# A nanobody against an OmpR family response regulator

The starting design was a nanobody that sat across a helix and a neighbouring loop of its target, a DNA-binding response regulator of the OmpR family from Sphingobacteriaceae. Every structure and outcome here was predicted by computer, and none was tested in the laboratory.

Target: MKRILVIEDDQDIADIVEYALTEKYMVQTQTDNNLILNSIENFTPDLIMLDNQLGQKNAPEIIKQIKSVDAYKNIPFVLFSGHHDIKRIAIEIDADAYLAKPFSLVDLYSCIDLVLTDCA

Starting design: EVQLVESGGGLVQAGGSLRLSCVASGITSGLLFMAWYRQPPGNERDWVATILDELIRYADSVKGRFTVSRDNAKNTLYLQMNSLEPEDTATYYCWDYWNKIWGQGTLVTVSS

Structure prediction before any mutation:
């Protein structure tokens, strides 16, 4: 079963995304941006879903932190956000895919399956 | 701007039923990611149910008694409440996760 780490500081969004994904995947959520590297080390995700805005930090800062660790730098990630410029931001941080909020379940599953297949 | 208005609350005897409505107006996300919450008198808001697209999740305390549905043609989210108990007495609110907007609430009182 593929392992998905969801990094999202809104607990309600994190919970429902986890609920949607746990039938097909192993899922862990992290809402505290100070604990992200600990979650990656302990959970060993196959894919990271990252919200663009995490409290006082944004996705570029978080990705820079993750990629500073050689063991983690090749983990594929999906940017998800309600930001109107999500495509531009995803290109700037070299995200493997992006998922605009609001999203349907079909879009969520299709995005994750595509990234896991292409980056496996 | 999105606005949410709840209605359908009232006084009902235990064992009875009510159907709450939450009507959205303005530019909406199609009610894609919504929730019902309730605030019992003198208490904090408690989660009741969440709908994301076709995926619906209920609090254990209401599972099997409450049903969420959506009518996109009317921009309305519904909460069908059956087998009501005095513990269900609360002001019920709808919440839009994407727009971060609460409704004004509708009061449900369940008498024993």
């Amino acid at each position: 079963m593929k392992r998905i780490l969801v990094i999202e500081d809104d607990q309600d969004i994190a919970d429902i995304v986890e609920y949607a994904l746990t039938e097909k995947y192993m899922v862990q959520t992290q809402t505290d941006n100070n604990l992200i590297l600990n979650s990656i080390e302990n959970f060993t995700p196959d894919l990271i879903m990252l919200d663009n805005q995490l409290g006082q930090k944004n996705a570029p800062e978080i990705i820079k932190q993750i990629k500073s660790v050689d063991a983690y730098k090749n983990i594929p990630f999906v940017l998800f956000s309600g930001h109107h410029d999500i495509k531009r931001i995803a290109i700037e941080i070299d995200a493997d895919a992006y998922l605009a909020k609001p999203f349907s379940l079909v879009d969520l599953y299709s995005c994750i399956d595509l990234v896991l297949t292409d980056c496996a | 701007e999105v606005q949410l208005v709840e209605s359908g609350g009232g006084l009902v005897q235990a064992g009875g039923s009510l159907r709450l409505s939450c009507v959205a107006s303005g530019i909406t996300s199609g009610l894609l990611f919504m929730a019902w919450y309730r605030q019992p008198p003198g208490n904090e808001r408690d989660w009741v149910a969440t709908i994301l697209d076709e995926l619906i999740r209920y609090a254990d305390s209401v599972k099997g008694r409450f049903t969420v549905s959506r009518d996109n043609a009317k921009n309305t989210l519904y909460l069908q409440m059956n087998s009501l108990e005095p513990e269900d007495t609360a002001t019920y609110y709808c919440w839009d996760y994407w727009n971060k907007i609460w409704g004004q609430g509708t009061l449900v009182t369940v008498s024993s």

Residues are numbered sequentially along each chain, not by an antibody scheme. The binder's Phe33, in CDR1, and Thr50, Leu52, Leu55 and Arg57, in CDR2, covered a greasy patch formed by the target's Ile13, Ile16, Tyr19, Ala20 and Leu105. The binder's Ser29, Leu32, Asp53 and Trp98 lined the target's stretch from Lys101 to Leu105. At an acidic edge, the binder's Tyr37 and Tyr97 met the target's Asp12, and its Lys100 met Asp10.

## The acidic edge and the hydrophobic centre

The first candidate changed the binder's Lys100 to Arg, and predicted affinity decreased. The lysine, in CDR3, had formed a salt bridge with the target's Asp10. Arginine kept the charge, yet the complex could not be modelled with confidence, so its broader tip may have fitted poorly.

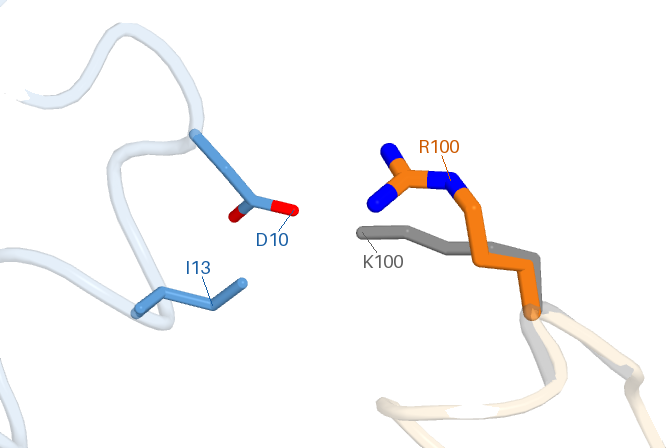
Lys100 to Arg near the target's Asp10 and Ile13, with the variant laid onto the earlier pose; in close-ups the old side chain is gray, the new one orange and target residues blue. Dashes in these pictures mark polar contacts in a single prediction; the text follows the consensus of the predictions, so the two can differ.

Mutating the binder's Phe33 to Ser lowered predicted affinity. The ring had rested against the target's Ile13 and Ile16, and without it no reliable pose emerged. A small polar serine probably left that surface uncovered.

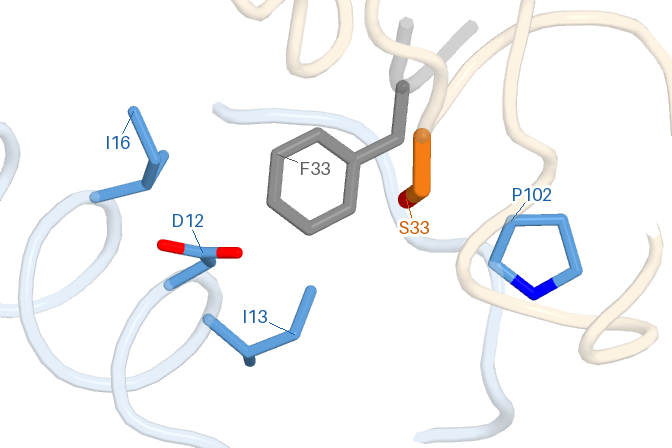
Phe33 to Ser, with the target's Asp12, Ile13, Ile16 and Pro102.

With the binder's Leu52 to Phe, predicted affinity increased. Leucine had touched the target's Ile16 and Leu105; phenylalanine kept both and reached Phe103, apparently filling the hydrophobic centre more completely. Nearby, the binder's Phe33 gained contact with Asp12 and its Trp98 with Ile13, while Thr50 eased away from Ile16. This candidate became the current lead.

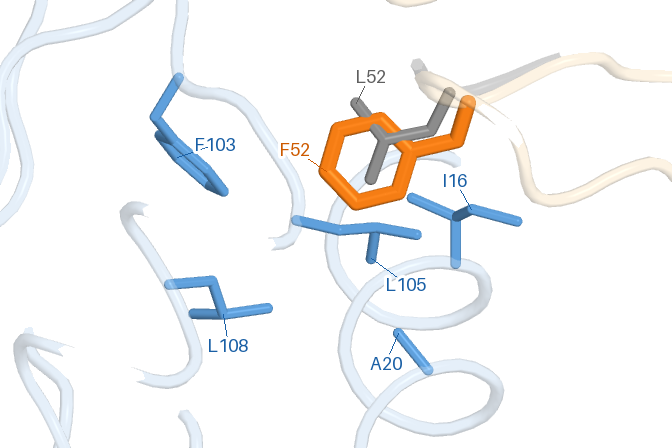
Leu52 to Phe among the target's Ile16, Ala20, Phe103, Leu105 and Leu108.

## The helix face and the neighbouring loop

Next came the binder's Thr50 to Arg with Leu55 to Phe, and predicted affinity fell sharply. Thr50 had only grazed the target's Ile16, while Leu55 had nestled against Tyr19, Ala20 and Leu105. The candidate's placement was uncertain; either larger side chain could have crowded the helix.

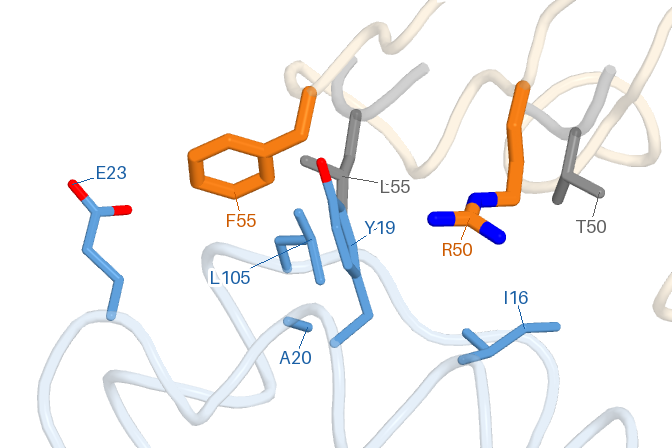
Leu55 to Phe and Thr50 to Arg, with the target's Ile16, Tyr19, Ala20, Glu23 and Leu105.

Changing the binder's Trp98 to Leu caused a large decrease in predicted affinity. This CDR3 ring had spanned the target's Ile13 and the loop residues Lys101, Pro102 and Phe103. Leucine gave no dependable pose, suggesting that hydrophobicity without the ring's breadth was not enough.

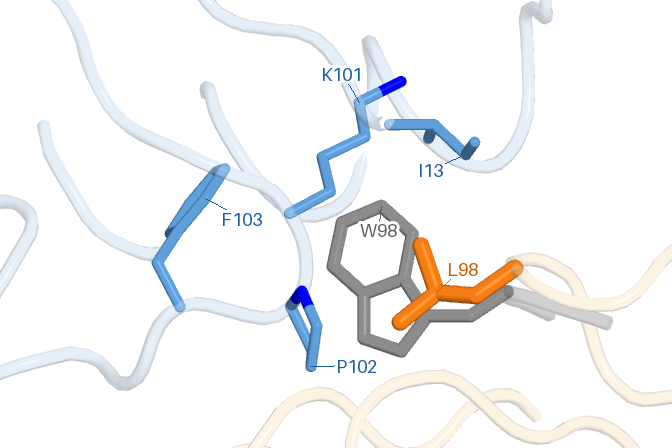
Trp98 to Leu beside the target's Ile13, Lys101, Pro102 and Phe103.

The binder's Leu32 to Ile, paired with Asp53 to Tyr, also decreased predicted affinity steeply. Leu32 had by then only brushed the target's loop, whereas Asp53 had lain against Ser104 and Leu105 and hydrogen-bonded to the Leu105 backbone. The complex could not be placed reliably, and this pair alone could not show which mutation mattered.

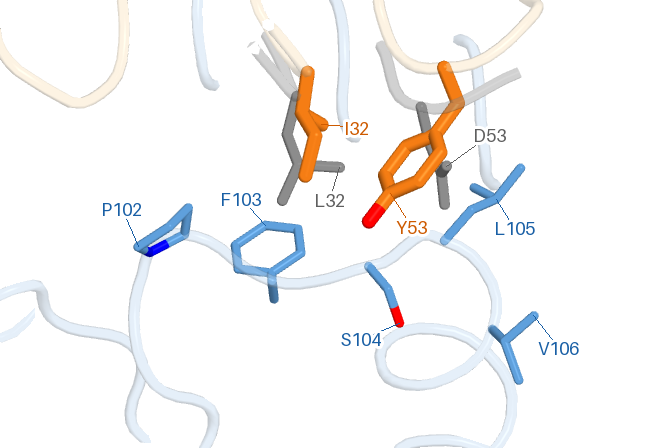
Asp53 to Tyr and Leu32 to Ile along the target's Pro102 to Val106.

When the binder's Arg57 to Gly was combined with Tyr97 to Leu, predicted affinity went down. Glycine gave up the arginine's contact with the target's Tyr19. Leu97 still touched Asp12, but the binder's Phe33 no longer did. Thinner coverage of the helix was a plausible cause.

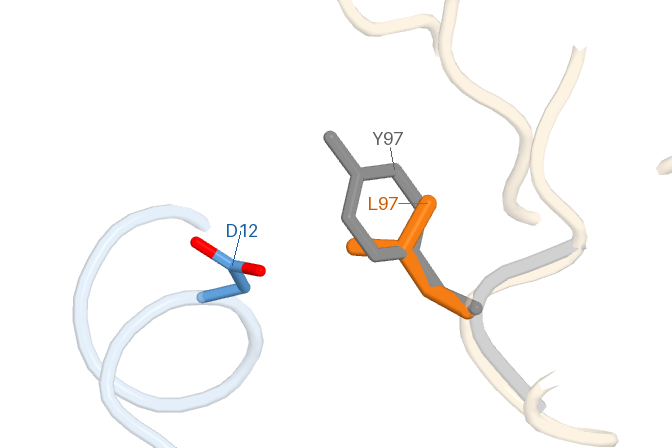
Tyr97 to Leu beside the target's Asp12.

The binder's Asp53 to Tyr, on its own, greatly decreased predicted affinity. The pose again became uncertain, so this mutation was sufficient to account for the earlier pair's decline. A short carboxylate suits an exposed backbone NH, and a bulky ring probably could not make the same bond to the target's Leu105.

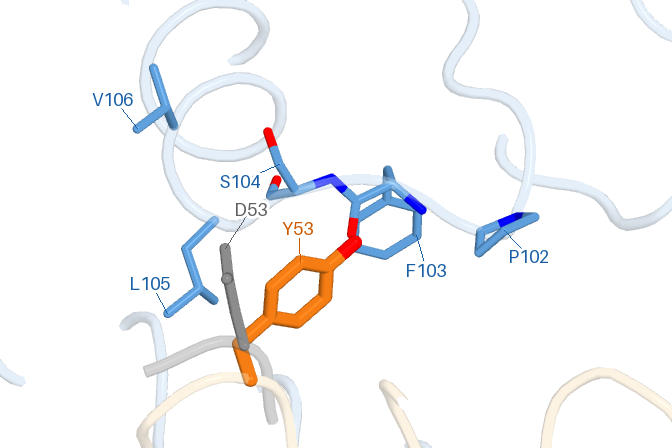
Asp53 to Tyr, with the target's Pro102 to Val106.

The binder's Thr50 to Pro with Arg57 to Lys brought a decrease in predicted affinity. Proline still skimmed the target's Ile16, and lysine still lay against Tyr19. The binder's Phe52 gained Leu108 and its Tyr97 gained Ile13, while Phe33 lost Asp12. These contacts did not clearly explain the result, though proline may have strained the binder's strand.

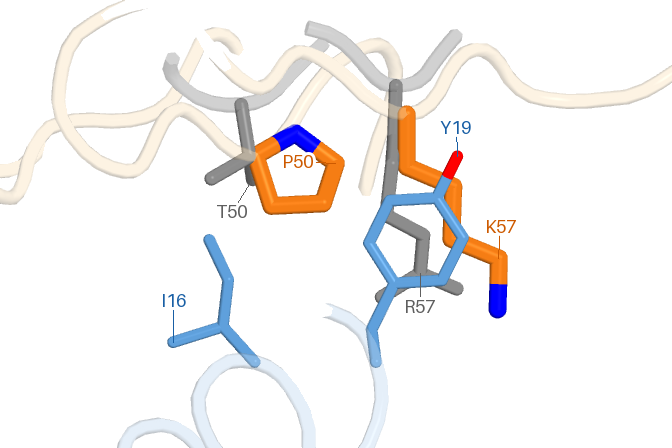
Arg57 to Lys and Thr50 to Pro near the target's Ile16 and Tyr19.

Trimming the binder's Leu55 to Gly sent predicted affinity far lower. No side chain remained to meet the target's Tyr19, Ala20 and Leu105, and no convincing pose was found. The leucine appeared to anchor this end of the patch.

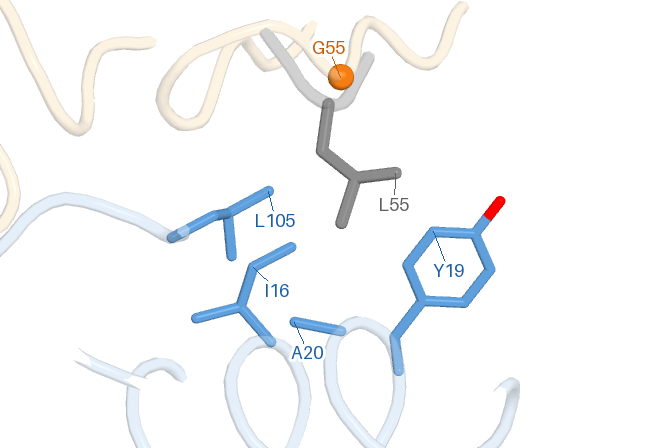
Leu55 to Gly, with the target's Ile16, Tyr19, Ala20 and Leu105.

For the binder's Phe33 to Trp with Asp53 to Glu, predicted affinity decreased substantially. Both kept their chemical character but grew, one against the target's Ile13 and Ile16, the other at the Leu105 backbone. The resulting pose was unreliable, perhaps because one or both sites had little spare room.

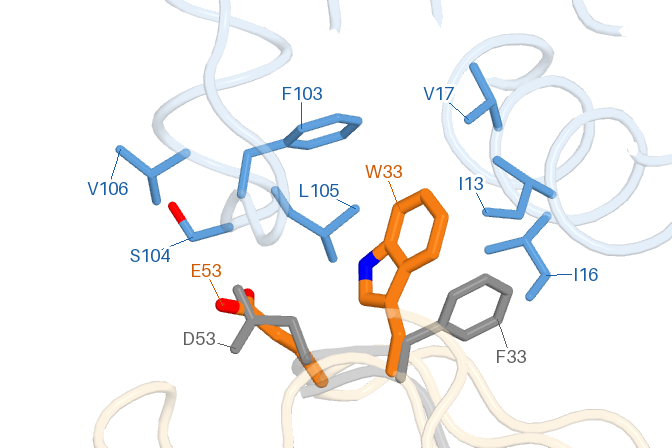
Phe33 to Trp and Asp53 to Glu, with the target's Ile13, Ile16, Val17 and Phe103 to Val106.

## CDR1 and the rim of the site

The binder's Leu32 to Asn, together with Glu54 to Asp, increased predicted affinity. Where leucine had made glancing contact, asparagine hydrogen-bonded to the backbone of the target's Phe103. Asp54 lost the glutamate's faint touch on Leu105, and the binder's Ser29 drew back from Pro102. The new bond was a likely contributor, though neither mutation was tried alone. Both were carried into the current lead.

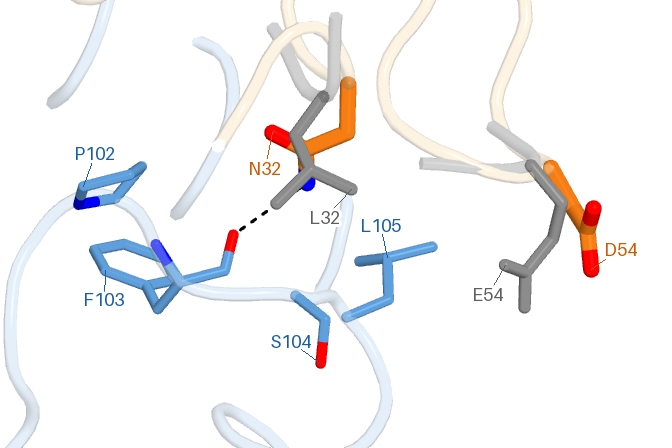
Leu32 to Asn and Glu54 to Asp beside the target's Pro102 to Leu105.

After the binder's Ser29 to Gly and Gly30 to Thr, predicted affinity was essentially unchanged. The original residues had scarcely reached the target's Pro102, and their replacements made no lasting contact. These positions seemed peripheral, and the current lead stood.

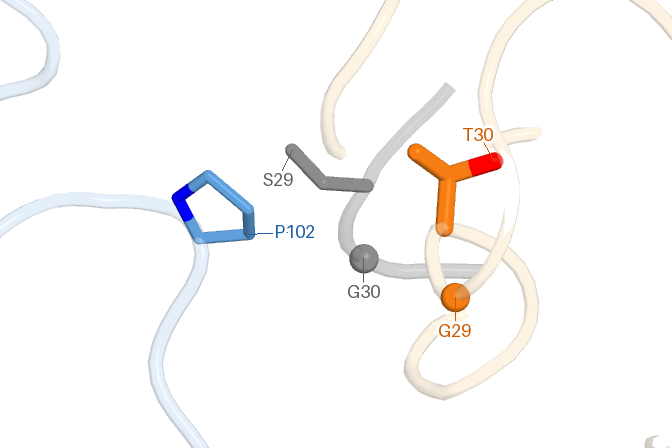
Gly30 to Thr and Ser29 to Gly near the target's Pro102.

## CDR3 and its surroundings

Combining the binder's Tyr97 to Arg with Lys100 to Tyr produced a large drop in predicted affinity. Arg97 formed salt bridges with the target's Asp10 and Asp12, while Tyr100 replaced the lysine's salt bridge to Asp10 with a hydrogen bond. Those contacts looked favorable and did not explain the drop; the position of the charge may have mattered.

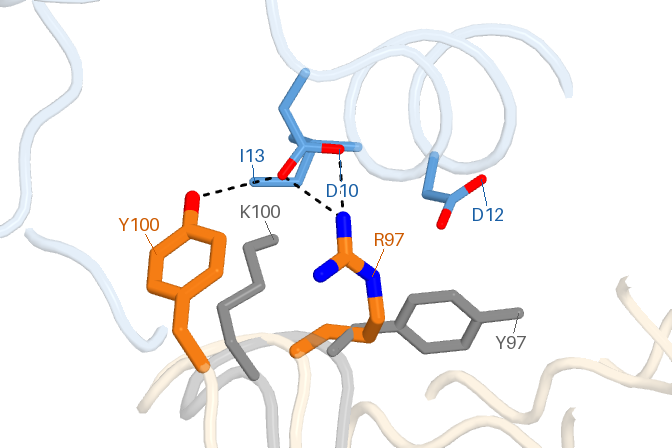
Tyr97 to Arg and Lys100 to Tyr, with the target's Asp10, Asp12 and Ile13.

With the binder's Leu55 to Phe and Trp98 to Gln, predicted affinity decreased heavily. The nanobody adopted a different pose: Phe55 lay against the target's Asp15, and Gln98 just reached Leu105 and Val106. Both positions had left their former partners, consistent with an anchoring role for one or both.

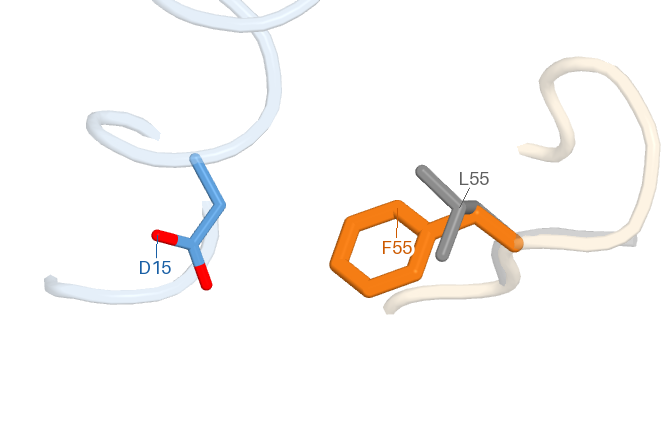
Leu55 to Phe near the target's Asp15, with the old binder laid onto the new pose.

The binder's Ser29 to Asn with Lys100 to Gly reduced predicted affinity. Neither new residue held on to the target. Since position 29 had seemed tolerant, the missing salt bridge to the target's Asp10 was the likelier cause.

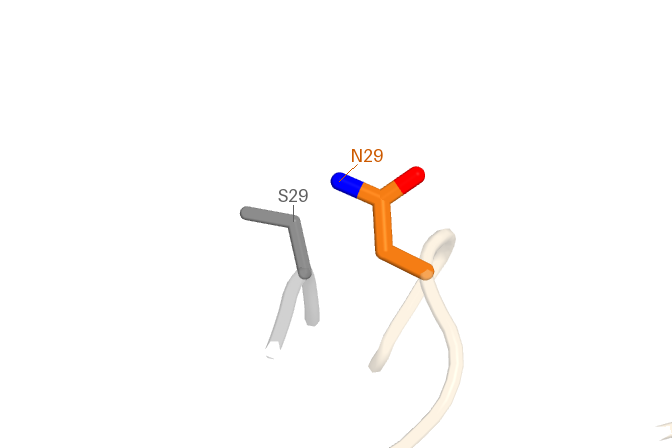
Ser29 to Asn, with the old binder laid onto the new pose and no target residue close enough to draw.

## The interface as a whole

The best design carried Leu32 to Asn, Leu52 to Phe and Glu54 to Asp. Its predicted affinity was far higher than at the start, and its interface was modelled with moderate confidence.

Final design: EVQLVESGGGLVQAGGSLRLSCVASGITSGLNFMAWYRQPPGNERDWVATIFDDLIRYADSVKGRFTVSRDNAKNTLYLQMNSLEPEDTATYYCWDYWNKIWGQGTLVTVSS

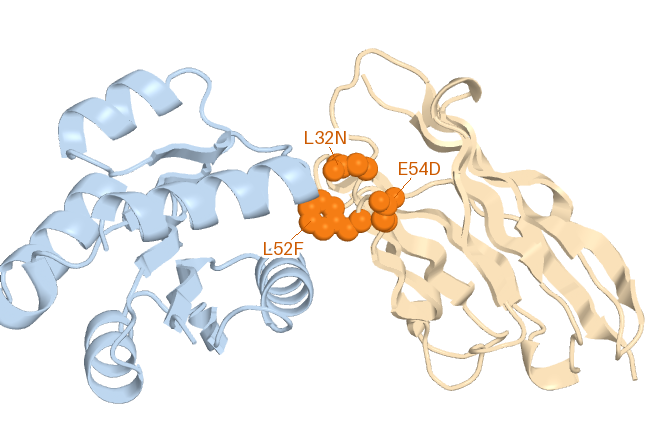
The final complex, with the target pale blue, the binder pale orange and the side chains that differ from the start as orange spheres.

The predictions favored a closely fitted hydrophobic core: the binder's Phe33 over the target's Ile13 and Ile16, Phe52 against Ile16, Phe103 and Leu105, Leu55 beside Tyr19 and Ala20, and the broad Trp98 across the loop. Around it, they favored short polar side chains that bond to the target's backbone, Asp53 and probably Asn32, and Lys100 opposite the target's Asp10. The binder's Arg57 and Tyr97 were also worth keeping, though each was changed only in pairs.

The mutations to avoid were those that shrank the binder's side chains at 33, 55 or 98, enlarged the one at 53, or replaced Lys100, even with arginine. Extra bulk at 33 or 55 was also suspect, on the evidence of paired mutations.